# Side-chain substitutions in a nanobody against phosphoribosyl-ATP pyrophosphatase

The target is phosphoribosyl-ATP pyrophosphatase from Alphaproteobacteria.

Target sequence: MGKPATKPAPKPSKQQDDKKSDLQQELVLQRLYDTVQSRRGTDPSLSHSARLMARGRNKIAQKFGEEAVECLIEAVNGNRKELIGESADVLYHLIVMWVDAGVSPEDVWTELKRREGTSGIAEKAARPKEKLG

Starting nanobody, numbered sequentially along the chain: QVQLVETGGGLVQAGGSLRLSCATSGFTFSRYIEGWYRQAPGKERELVASIWLDGDTDYADSVKGRFTISRDNAKNTISLEMNSLKPDDTAVYYCNIGDMYWDPFGNWGQGTQVTVSS

Computed backbone of the complex, before any changes:
């Protein structure tokens, strides 16, 4: 038999949901950055981010390192749920380090995109035959 | 649901000591900070001491050297040992537990009154 009317659920709504989910995921990291930045220099008694930043750069770096080790441990042990939690801890402390240093997530994404373009340059360089003529 | 029960407050003369205790349970945070806060009449609630999941501690300047926060994991309690009390320490003391990243302070207990007479 030919094709039944195989029209599944409308594609636009599914594609829209996927695109919205991606945007909200990106927005979560930016919102976390904005939150931490808004607490820089505020009363340390009112938020943990303000307290951590008031303790200074060495303390921030210490906390990041501790969470990186915890994240590594959970990855090695195959503990998926715990790895998700430790990854969030790593991202939080990385963002605190960025705020303390005046780095934004956009700065980091821009660097990653620059490296992606460099990789594309390397890919172009891998087809040298064009010059043989 | 988070449950917080503060005990140990009372009336004490200046220079005296008190030990506050807080039983915590029912929380679901995987990353949390516990702390003691206080609120004097007409003032905003302020952080007095905090204890991090790894045992690191932090204190408001006004209590540094006089107060000690500690955690007993076997009993699921945190404590605040308060020494060299001053009339300015008079307040209702609250414990709290909250999420480390966003703003931890959603649920508060009844608190325990500490009154320091001169």
């Amino acid at each position: 038999m030919g094709k039944p009317a195989t029209k599944p659920a409308p594609k636009p709504s599914k594609q829209q949901d996927d695109k919205k989910s991606d945007l909200q995921q990106e927005l979560v990291l930016q919102r976390l950055y904005d939150t931490v930045q808004s607490r820089r220099g505020t009363d340390p008694s009112l938020s943990h981010s303000a307290r951590l930043m008031a303790r200074g750069r060495n303390k921030i770096a210490q906390k990041f390192g501790e969470e990186a080790v915890e994240c590594l441990i959970e990855a090695v042990n195959g503990n998926r749920k715990e790895l998700i939690g430790e990854s969030a801890d790593v991202l939080y402390h990385l963002i605190v380090m960025w705020v303390d240093a005046g780095v934004s997530p956009e700065d980091v994404w821009t660097e990653l995109k620059r490296r992606e373009g460099t990789s594309g340059i390397a890919e172009k360089a891998a087809r040298p035959k064009e010059k043989l003529g | 649901q988070v449950q917080l029960v503060e005990t140990g407050g009372g009336l004490v003369q200046a220079g005296g000591s008190l030990r506050l205790s807080c039983a915590t349970s029912g929380f679901t945070f995987s990353r949390y900070i516990e702390g003691w806060y206080r609120q004097a009449p007409g003032k905003e609630r302020e952080l007095v001491a905090s204890i991090w999941l790894d045992g690191d501690t932090d204190y408001a300047d006004s209590v540094k050297g006089r107060f000690t926060i500690s955690r007993d994991n076997a009993k699921n309690t945190i404590s605040l040992e308060m020494n060299s009390l001053k009339p300015d320490d008079t307040a209702v003391y609250y414990c709290n537990i909250g999420d480390m990243y966003w703003d931890p302070f959603g649920n508060w207990g009844q608190g325990t009154q500490v009154t320091v007479s001169s």

All structures and binding effects described here are predicted by computation rather than measured in a laboratory.

1. The first round changes the nanobody's Ile33 to Leu in CDR1 and Trp52 to Tyr in CDR2. Ile33 rests against target His48, and Trp52 against target Leu52 and Lys63. Predicted affinity is essentially unchanged, so the starting design remains the baseline. Leu33 keeps the His48 contact, while in a shifted pose Tyr52 packs and hydrogen-bonds with that same histidine, apparently trading one set of contacts for a comparable one.

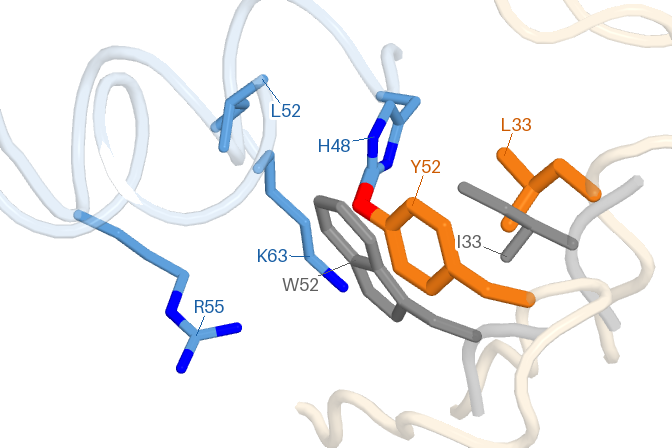
Trp52 to Tyr and Ile33 to Leu, with old side chains in gray, new ones in orange, and target His48, Leu52, Arg55 and Lys63 in blue. These views use one predicted model apiece and draw its polar contacts as dashes; the text goes by what most predictions agree on, which may be fewer bonds.

2. In CDR2, Asp54 goes to Lys and Asp58 to Glu. Asp54 forms a salt bridge with target Lys63 but lies near the like-charged Glu66, and Asp58 pairs with target Arg51. The result is computed to be favorable and becomes the baseline. Lys54 bridges to target Glu67, Glu86 and Asp89, and Glu58 reaches both Arg51 and Arg55. Each side chain now faces a cluster of opposite charge, so either may contribute.

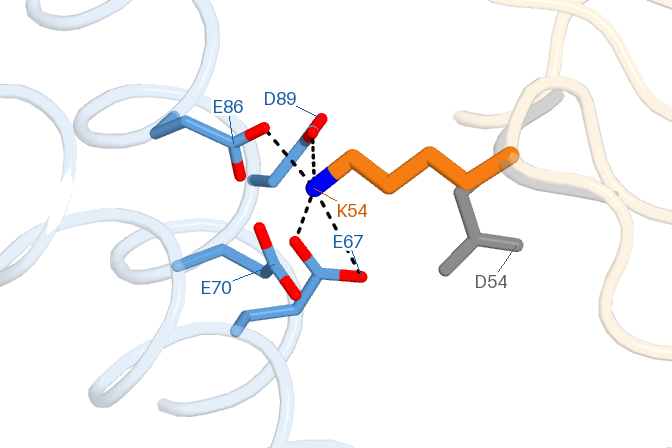
Asp54 to Lys near target Glu67, Glu70, Glu86 and Asp89, with the old binder laid onto the new pose.

3. This round takes Glu58 to Gln and, in CDR3, Tyr101 to Gln. Glu58 holds the two target arginines, while Tyr101 lies against target Ala88, Asp89 and Tyr92 and hydrogen-bonds to the side chain and backbone of Asp89. Predicted affinity is far lower, and the baseline stands. No reliable pose emerges, plausibly because a charge and an aromatic anchor disappear together.

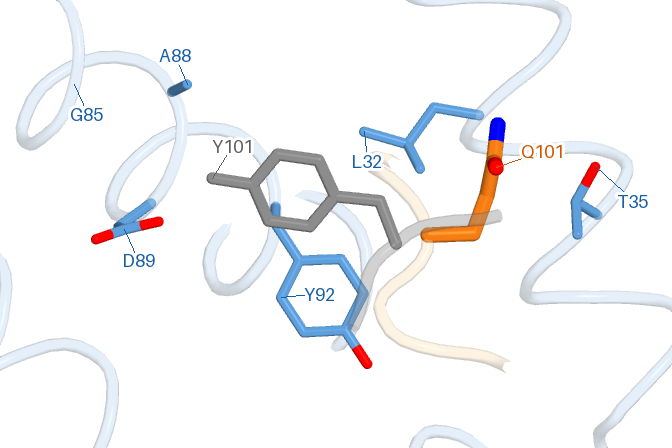
Tyr101 to Gln among target Leu32, Thr35, Gly85, Ala88, Asp89 and Tyr92.

4. Ser50 to Arg in CDR2 accompanies Tyr101 to His. Ser50 only grazes target Arg51, whereas Tyr101 sits on the helical patch around target Asp89. The variant is expected to be a much weaker binder and is set aside. Its placement is uncertain, but histidine may be too short to reproduce the tyrosine's contacts, and Arg50 could repel target Arg51.

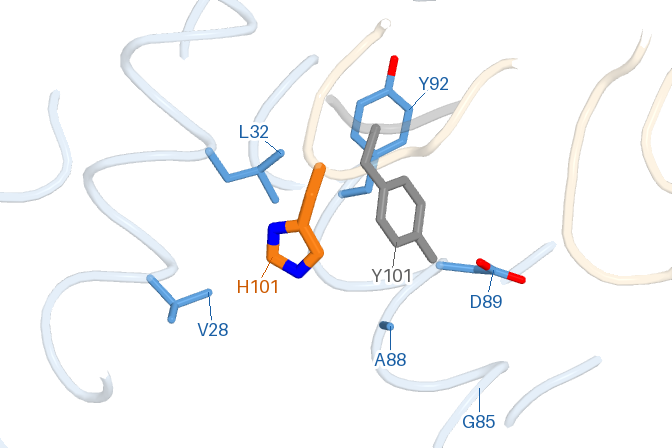
Tyr101 to His with target Val28, Leu32, Gly85, Ala88, Asp89 and Tyr92.

5. The substitutions are Arg31 to Lys in CDR1 and Trp102 to Glu in CDR3. The nanobody's Arg31 pairs with target Asp89 and hydrogen-bonds to the Gly85 backbone. Trp102 covers the target's Val28, Arg31 and Leu32, and its backbone bonds to Arg39. The pair is computed to be unfavorable and is not kept. No dependable pose is found, though a carboxylate seems ill-suited to this largely nonpolar patch, and lysine offers fewer hydrogen bonds than arginine.

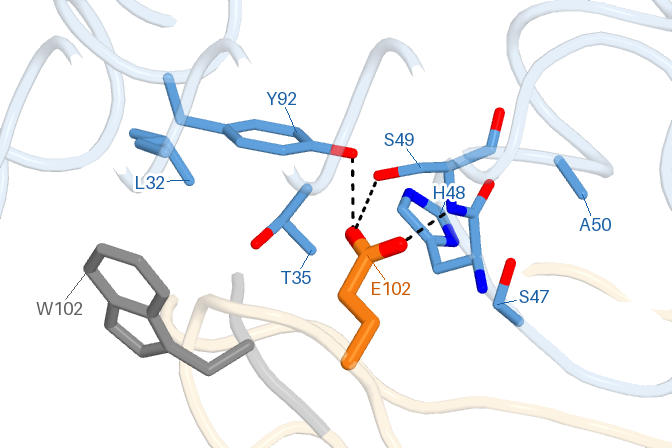
Trp102 to Glu with target Leu32, Thr35, Ser47, His48, Ser49, Ala50 and Tyr92.

6. Leu53 to Ser in CDR2 is combined with Met100 to Tyr in CDR3. Leu53 has no lasting contact, and Met100 leans on target His48 and Tyr92. Predicted affinity is higher, making this the new baseline. Tyr100 retains both partners, adds target His93, and hydrogen-bonds to both histidines, while Ser53 stays unengaged. A ring with a polar tip seems well matched to this site, although the two substitutions are not tested separately.

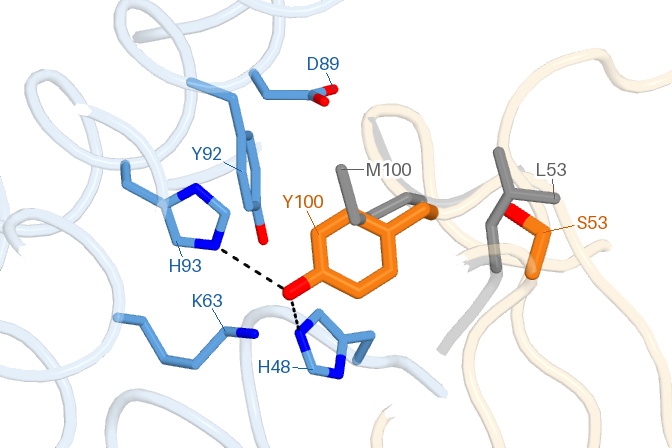
Met100 to Tyr and Leu53 to Ser, with target His48, Lys63, Asp89, Tyr92 and His93.

7. Here Trp52 changes to Glu and Glu58 to Asp, its starting identity. Trp52 now lies against target Lys63 and Glu67, and Glu58 bridges Arg51 and Arg55. This design is expected to be a stronger binder and replaces the baseline. Glu52 forms a salt bridge with Lys63, though it sits near Glu67, and Asp58 keeps only the Arg55 bridge. The nanobody's Arg31 also exchanges target Glu86 for Glu67. Charge pairing with Lys63 may be worth more than packing against it.

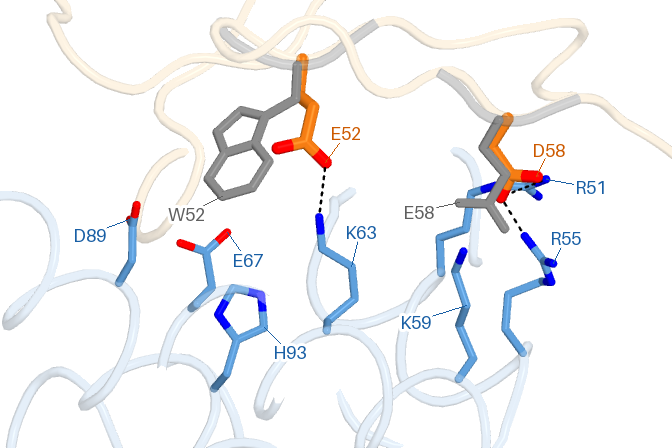
Trp52 to Glu and Glu58 to Asp, with target Arg51, Arg55, Lys59, Lys63, Glu67, Asp89 and His93.

8. Within CDR3, Tyr100 goes to Leu and Phe105 to Ser. Tyr100 engages target His48, Tyr92 and His93, while Phe105 lies over the target loop at Leu46 and Ser47, with a backbone hydrogen bond to Leu46. The combination is computed to be strongly unfavorable and is dropped. Leu100 touches only His48, Ser105 holds nothing steadily, and the nanobody's Arg31 loses target Glu67. The smaller side chains probably leave both sites underfilled.

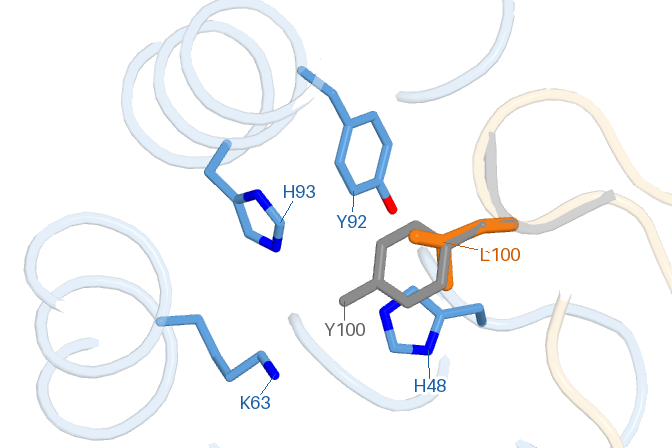
Tyr100 to Leu beside target His48, Lys63, Tyr92 and His93.

9. This round pairs Asp56 to His with Asp58 to Gly in CDR2. Asp56 bridges target Lys63, close to Glu66, and Asp58 bridges target Arg55. Predicted affinity falls steeply, so the baseline is retained. Neither replacement makes a persistent contact, suggesting that these basic target residues need acidic partners.

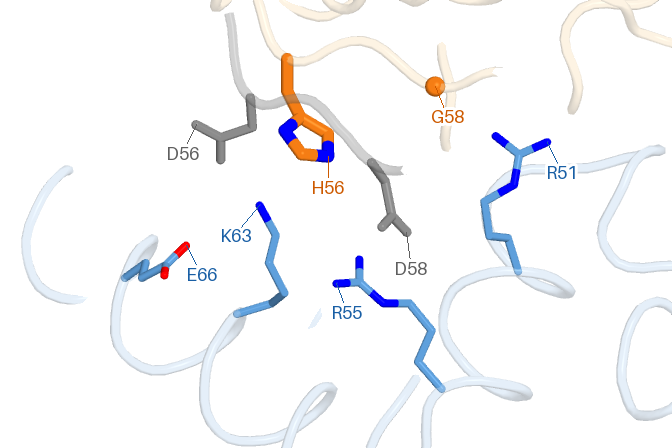
Asp56 to His and Asp58 to Gly, with target Arg51, Arg55, Lys63 and Glu66.

10. Arg31 changes to His in CDR1, and Tyr59 to His in CDR2. The arginine pairs with target Glu67 and Asp89, despite nearby Lys63, while Tyr59 has no stable partner. The variant is expected to be a weaker binder and is not adopted. Neither histidine engages the target steadily. The likely cost lies at position 31, where a shorter, mostly neutral side chain cannot maintain the salt bridges.

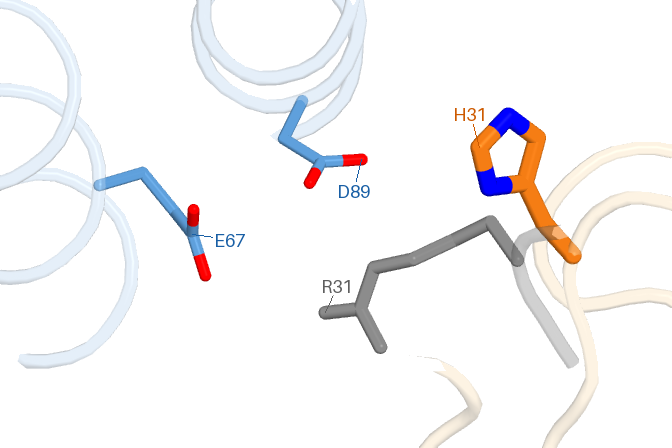
Arg31 to His near target Glu67 and Asp89.

11. Ile33 to Phe is tried with Tyr100 to Glu. Both original residues contact target His48, and Tyr100 also reaches Tyr92 and His93. Predicted affinity is lower, and the baseline stays. Phe33 touches target His48 and Arg51, but Glu100 keeps only its packing on His48. New framework contacts with target Ser45 and Leu46 apparently fail to offset the losses, which include the tyrosine's hydrogen bonds.

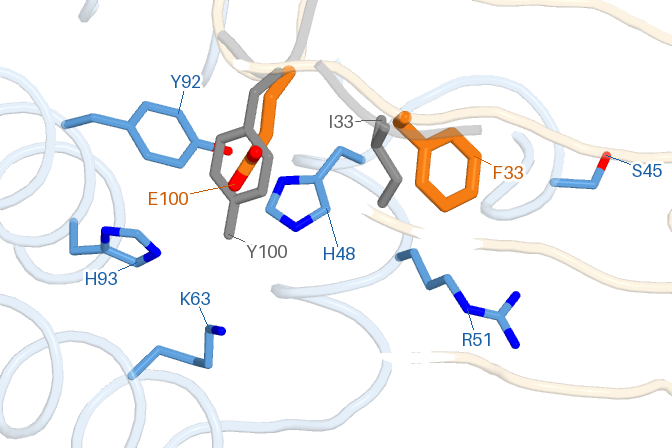
Tyr100 to Glu and Ile33 to Phe, with target Ser45, His48, Arg51, Lys63, Tyr92 and His93.

12. The next substitutions are Tyr101 to Ile and Phe105 to Asp. Tyr101 packs and hydrogen-bonds around target Asp89, and Phe105 covers target Leu46 and Ser47. Together they are computed to be unfavorable, and neither is kept. Ile101 fits against target Leu32, Ala88 and Tyr92 without the hydrogen bonds, and Asp105 merely brushes Leu46. Nonpolar bulk may replace only part of what tyrosine supplies, and a charge suits the leucine poorly.

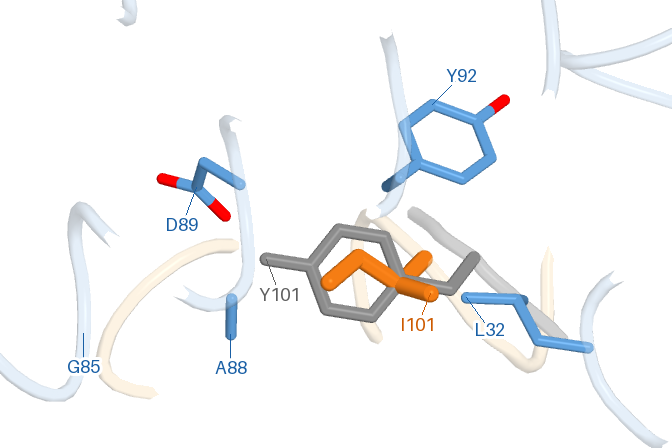
Tyr101 to Ile among target Leu32, Gly85, Ala88, Asp89 and Tyr92.

13. Trp102 goes to Asn and Phe105 to Leu. The tryptophan spans the target's Val28, Arg31, Leu32 and Thr35, and the phenylalanine lies on the Leu46 loop. A weaker binder is expected, leaving the baseline in place. Asn102 only skims target Thr35 and Arg39, and Leu105 has no steady contact. The nanobody's Asp103 gains a salt bridge to Arg39, evidently too little to replace two aromatic surfaces.

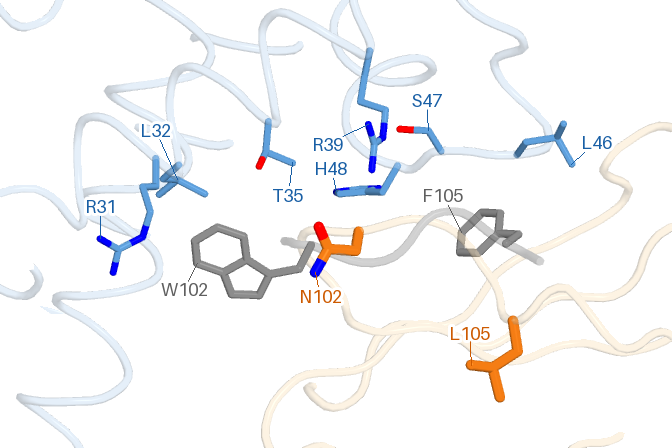
Trp102 to Asn and Phe105 to Leu, with target Arg31, Leu32, Thr35, Arg39, Leu46, Ser47 and His48.

14. Arg31 to Gln is combined with Tyr101 to Ala. Both original residues hold target Asp89, by a salt bridge and by hydrogen bonds respectively. Predicted affinity is much lower, and the variant is discarded. Gln31 makes only glancing contact with target Glu86 and Asp89, and Ala101 reaches just Tyr92. The pose shifts and the nanobody's Tyr100 loses both histidine hydrogen bonds, suggesting that these anchors support one another.

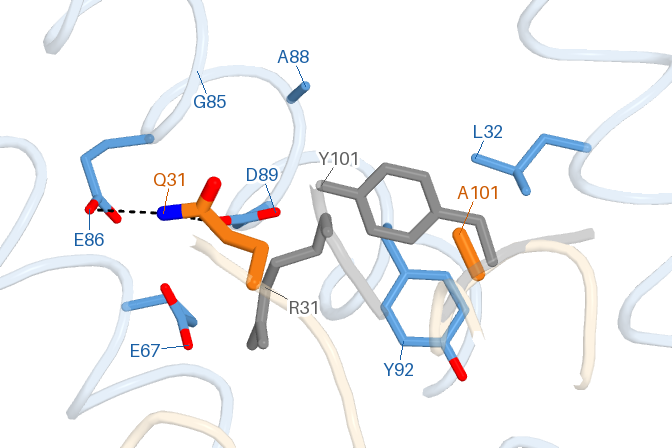
Tyr101 to Ala and Arg31 to Gln, with target Leu32, Glu67, Gly85, Glu86, Ala88, Asp89 and Tyr92.

15. This round changes Arg31 to Thr and Asp56 to Tyr. The arginine bridges target Glu67 and Asp89, and the aspartate bridges target Lys63. The effect is computed to be markedly unfavorable, so the baseline holds. Thr31 scarcely reaches Asp89, while Tyr56 hydrogen-bonds to target Glu70. That neutral bond is probably poor compensation for the lost charge pairs.

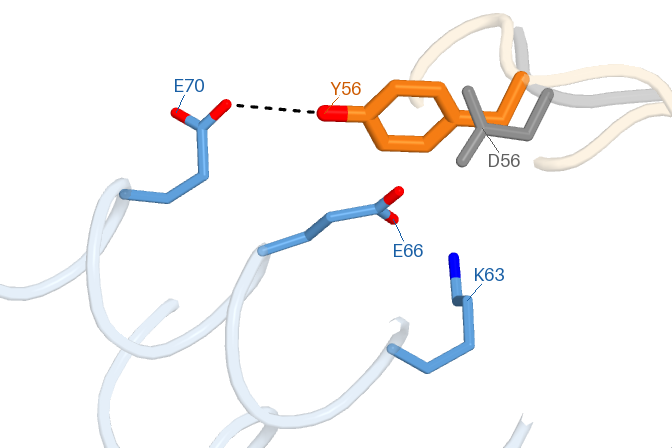
Asp56 to Tyr near target Lys63, Glu66 and Glu70.

16. Tyr101 to Arg accompanies Phe105 to Leu, at the sites contacting target Ala88, Asp89 and Tyr92, and target Leu46 and Ser47, respectively. The design is expected to be a far weaker binder and is not retained. It has no trustworthy pose. Round 13 shares Leu105 with a smaller predicted loss, hinting that arginine replaces the tyrosine poorly even beside an acidic residue.

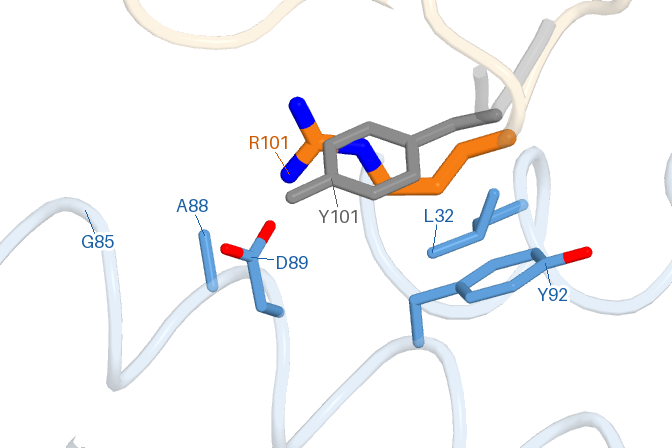
Tyr101 to Arg with target Leu32, Gly85, Ala88, Asp89 and Tyr92.

17. Tyr100 changes to Pro and Phe105 to Met. Tyr100 lies against target His48, Tyr92 and His93, and Phe105 against Leu46 and Ser47. Predicted affinity drops sharply, and the baseline is unchanged. Pro100 keeps only His48, while Met105 touches Leu46 without the backbone hydrogen bond. Proline presumably lacks the tyrosine's reach and may also constrain CDR3.

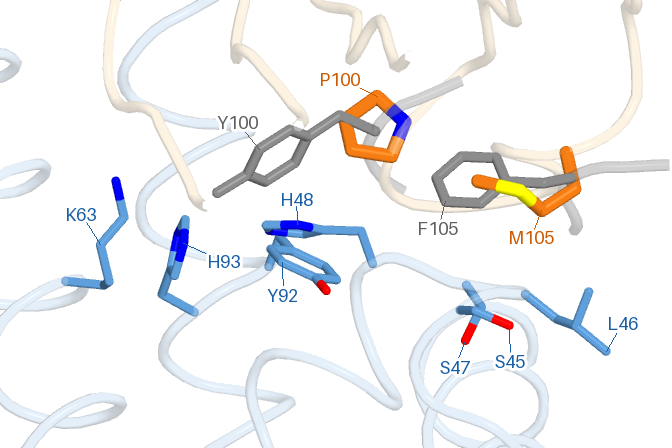
Tyr100 to Pro and Phe105 to Met, with target Ser45, Leu46, Ser47, His48, Lys63, Tyr92 and His93.

18. In CDR3, Asp99 goes to Asn and Pro104 to Glu. Asp99 has no persistent contact, and Pro104 lightly touches target Arg39 and Leu46. The pair is computed to be favorable and becomes the baseline. Neither new residue contacts the target steadily, so direct contacts do not explain the gain. The pose shifts, however: the backbones of nanobody Leu47 and Tyr59 hydrogen-bond to target Ser45 and Arg55, and Asp103 pairs with target Arg39, while Tyr101 loses its bond to the Asp89 backbone. Removing the proline may let the loop settle differently.

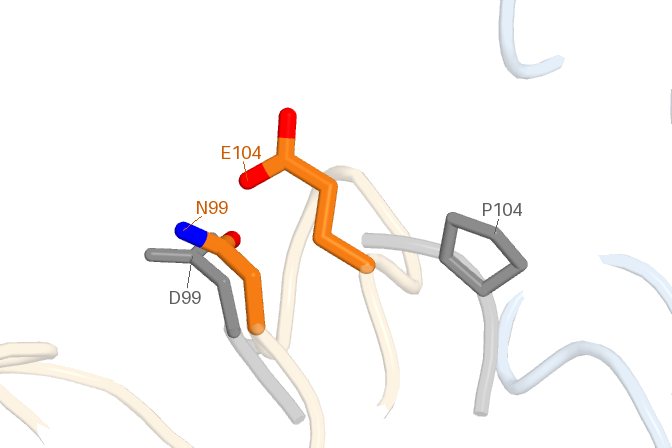
Pro104 to Glu and Asp99 to Asn, with the old binder laid onto the new pose and no target residue close enough to draw.

The design from round 18 is the best overall, with a confidently modelled interface and a predicted affinity far above that of the start. It carries Trp52 to Glu, Leu53 to Ser, Asp54 to Lys, Asp99 to Asn, Met100 to Tyr and Pro104 to Glu.

Final nanobody: QVQLVETGGGLVQAGGSLRLSCATSGFTFSRYIEGWYRQAPGKERELVASIESKGDTDYADSVKGRFTISRDNAKNTISLEMNSLKPDDTAVYYCNIGNYYWDEFGNWGQGTQVTVSS

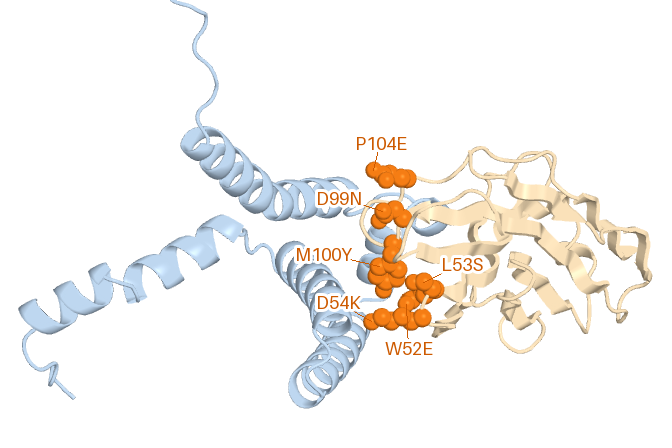
The whole final complex, with the target in pale blue, the nanobody in pale orange, and side chains that differ from the start as orange spheres.

Although every round changes two positions at once, the predictions consistently favor aromatic side chains in CDR3. Nanobody Tyr100 packs and hydrogen-bonds at target His48 and His93, Tyr101 covers Ala88 and Tyr92 while bonding to Asp89, Trp102 lies across the helix from Val28 to Thr35, and Phe105 rests on Leu46.

Around this core, the predictions favor matched charges. Nanobody Arg31 and Lys54 face the acidic patch formed by target Glu67, Glu70, Glu86 and Asp89. Acidic side chains at binder positions 52 and 56 meet target Lys63, and those at 58 and 61 meet Arg55, with 58 also reaching Arg51. Asp103 pairs with target Arg39, although that bridge also appears in variants predicted to be weaker. The substitutions to avoid, on these predictions, are those that replace the CDR3 aromatics, exchange the nanobody's Arg31, or remove the negative charge at 56 or 58.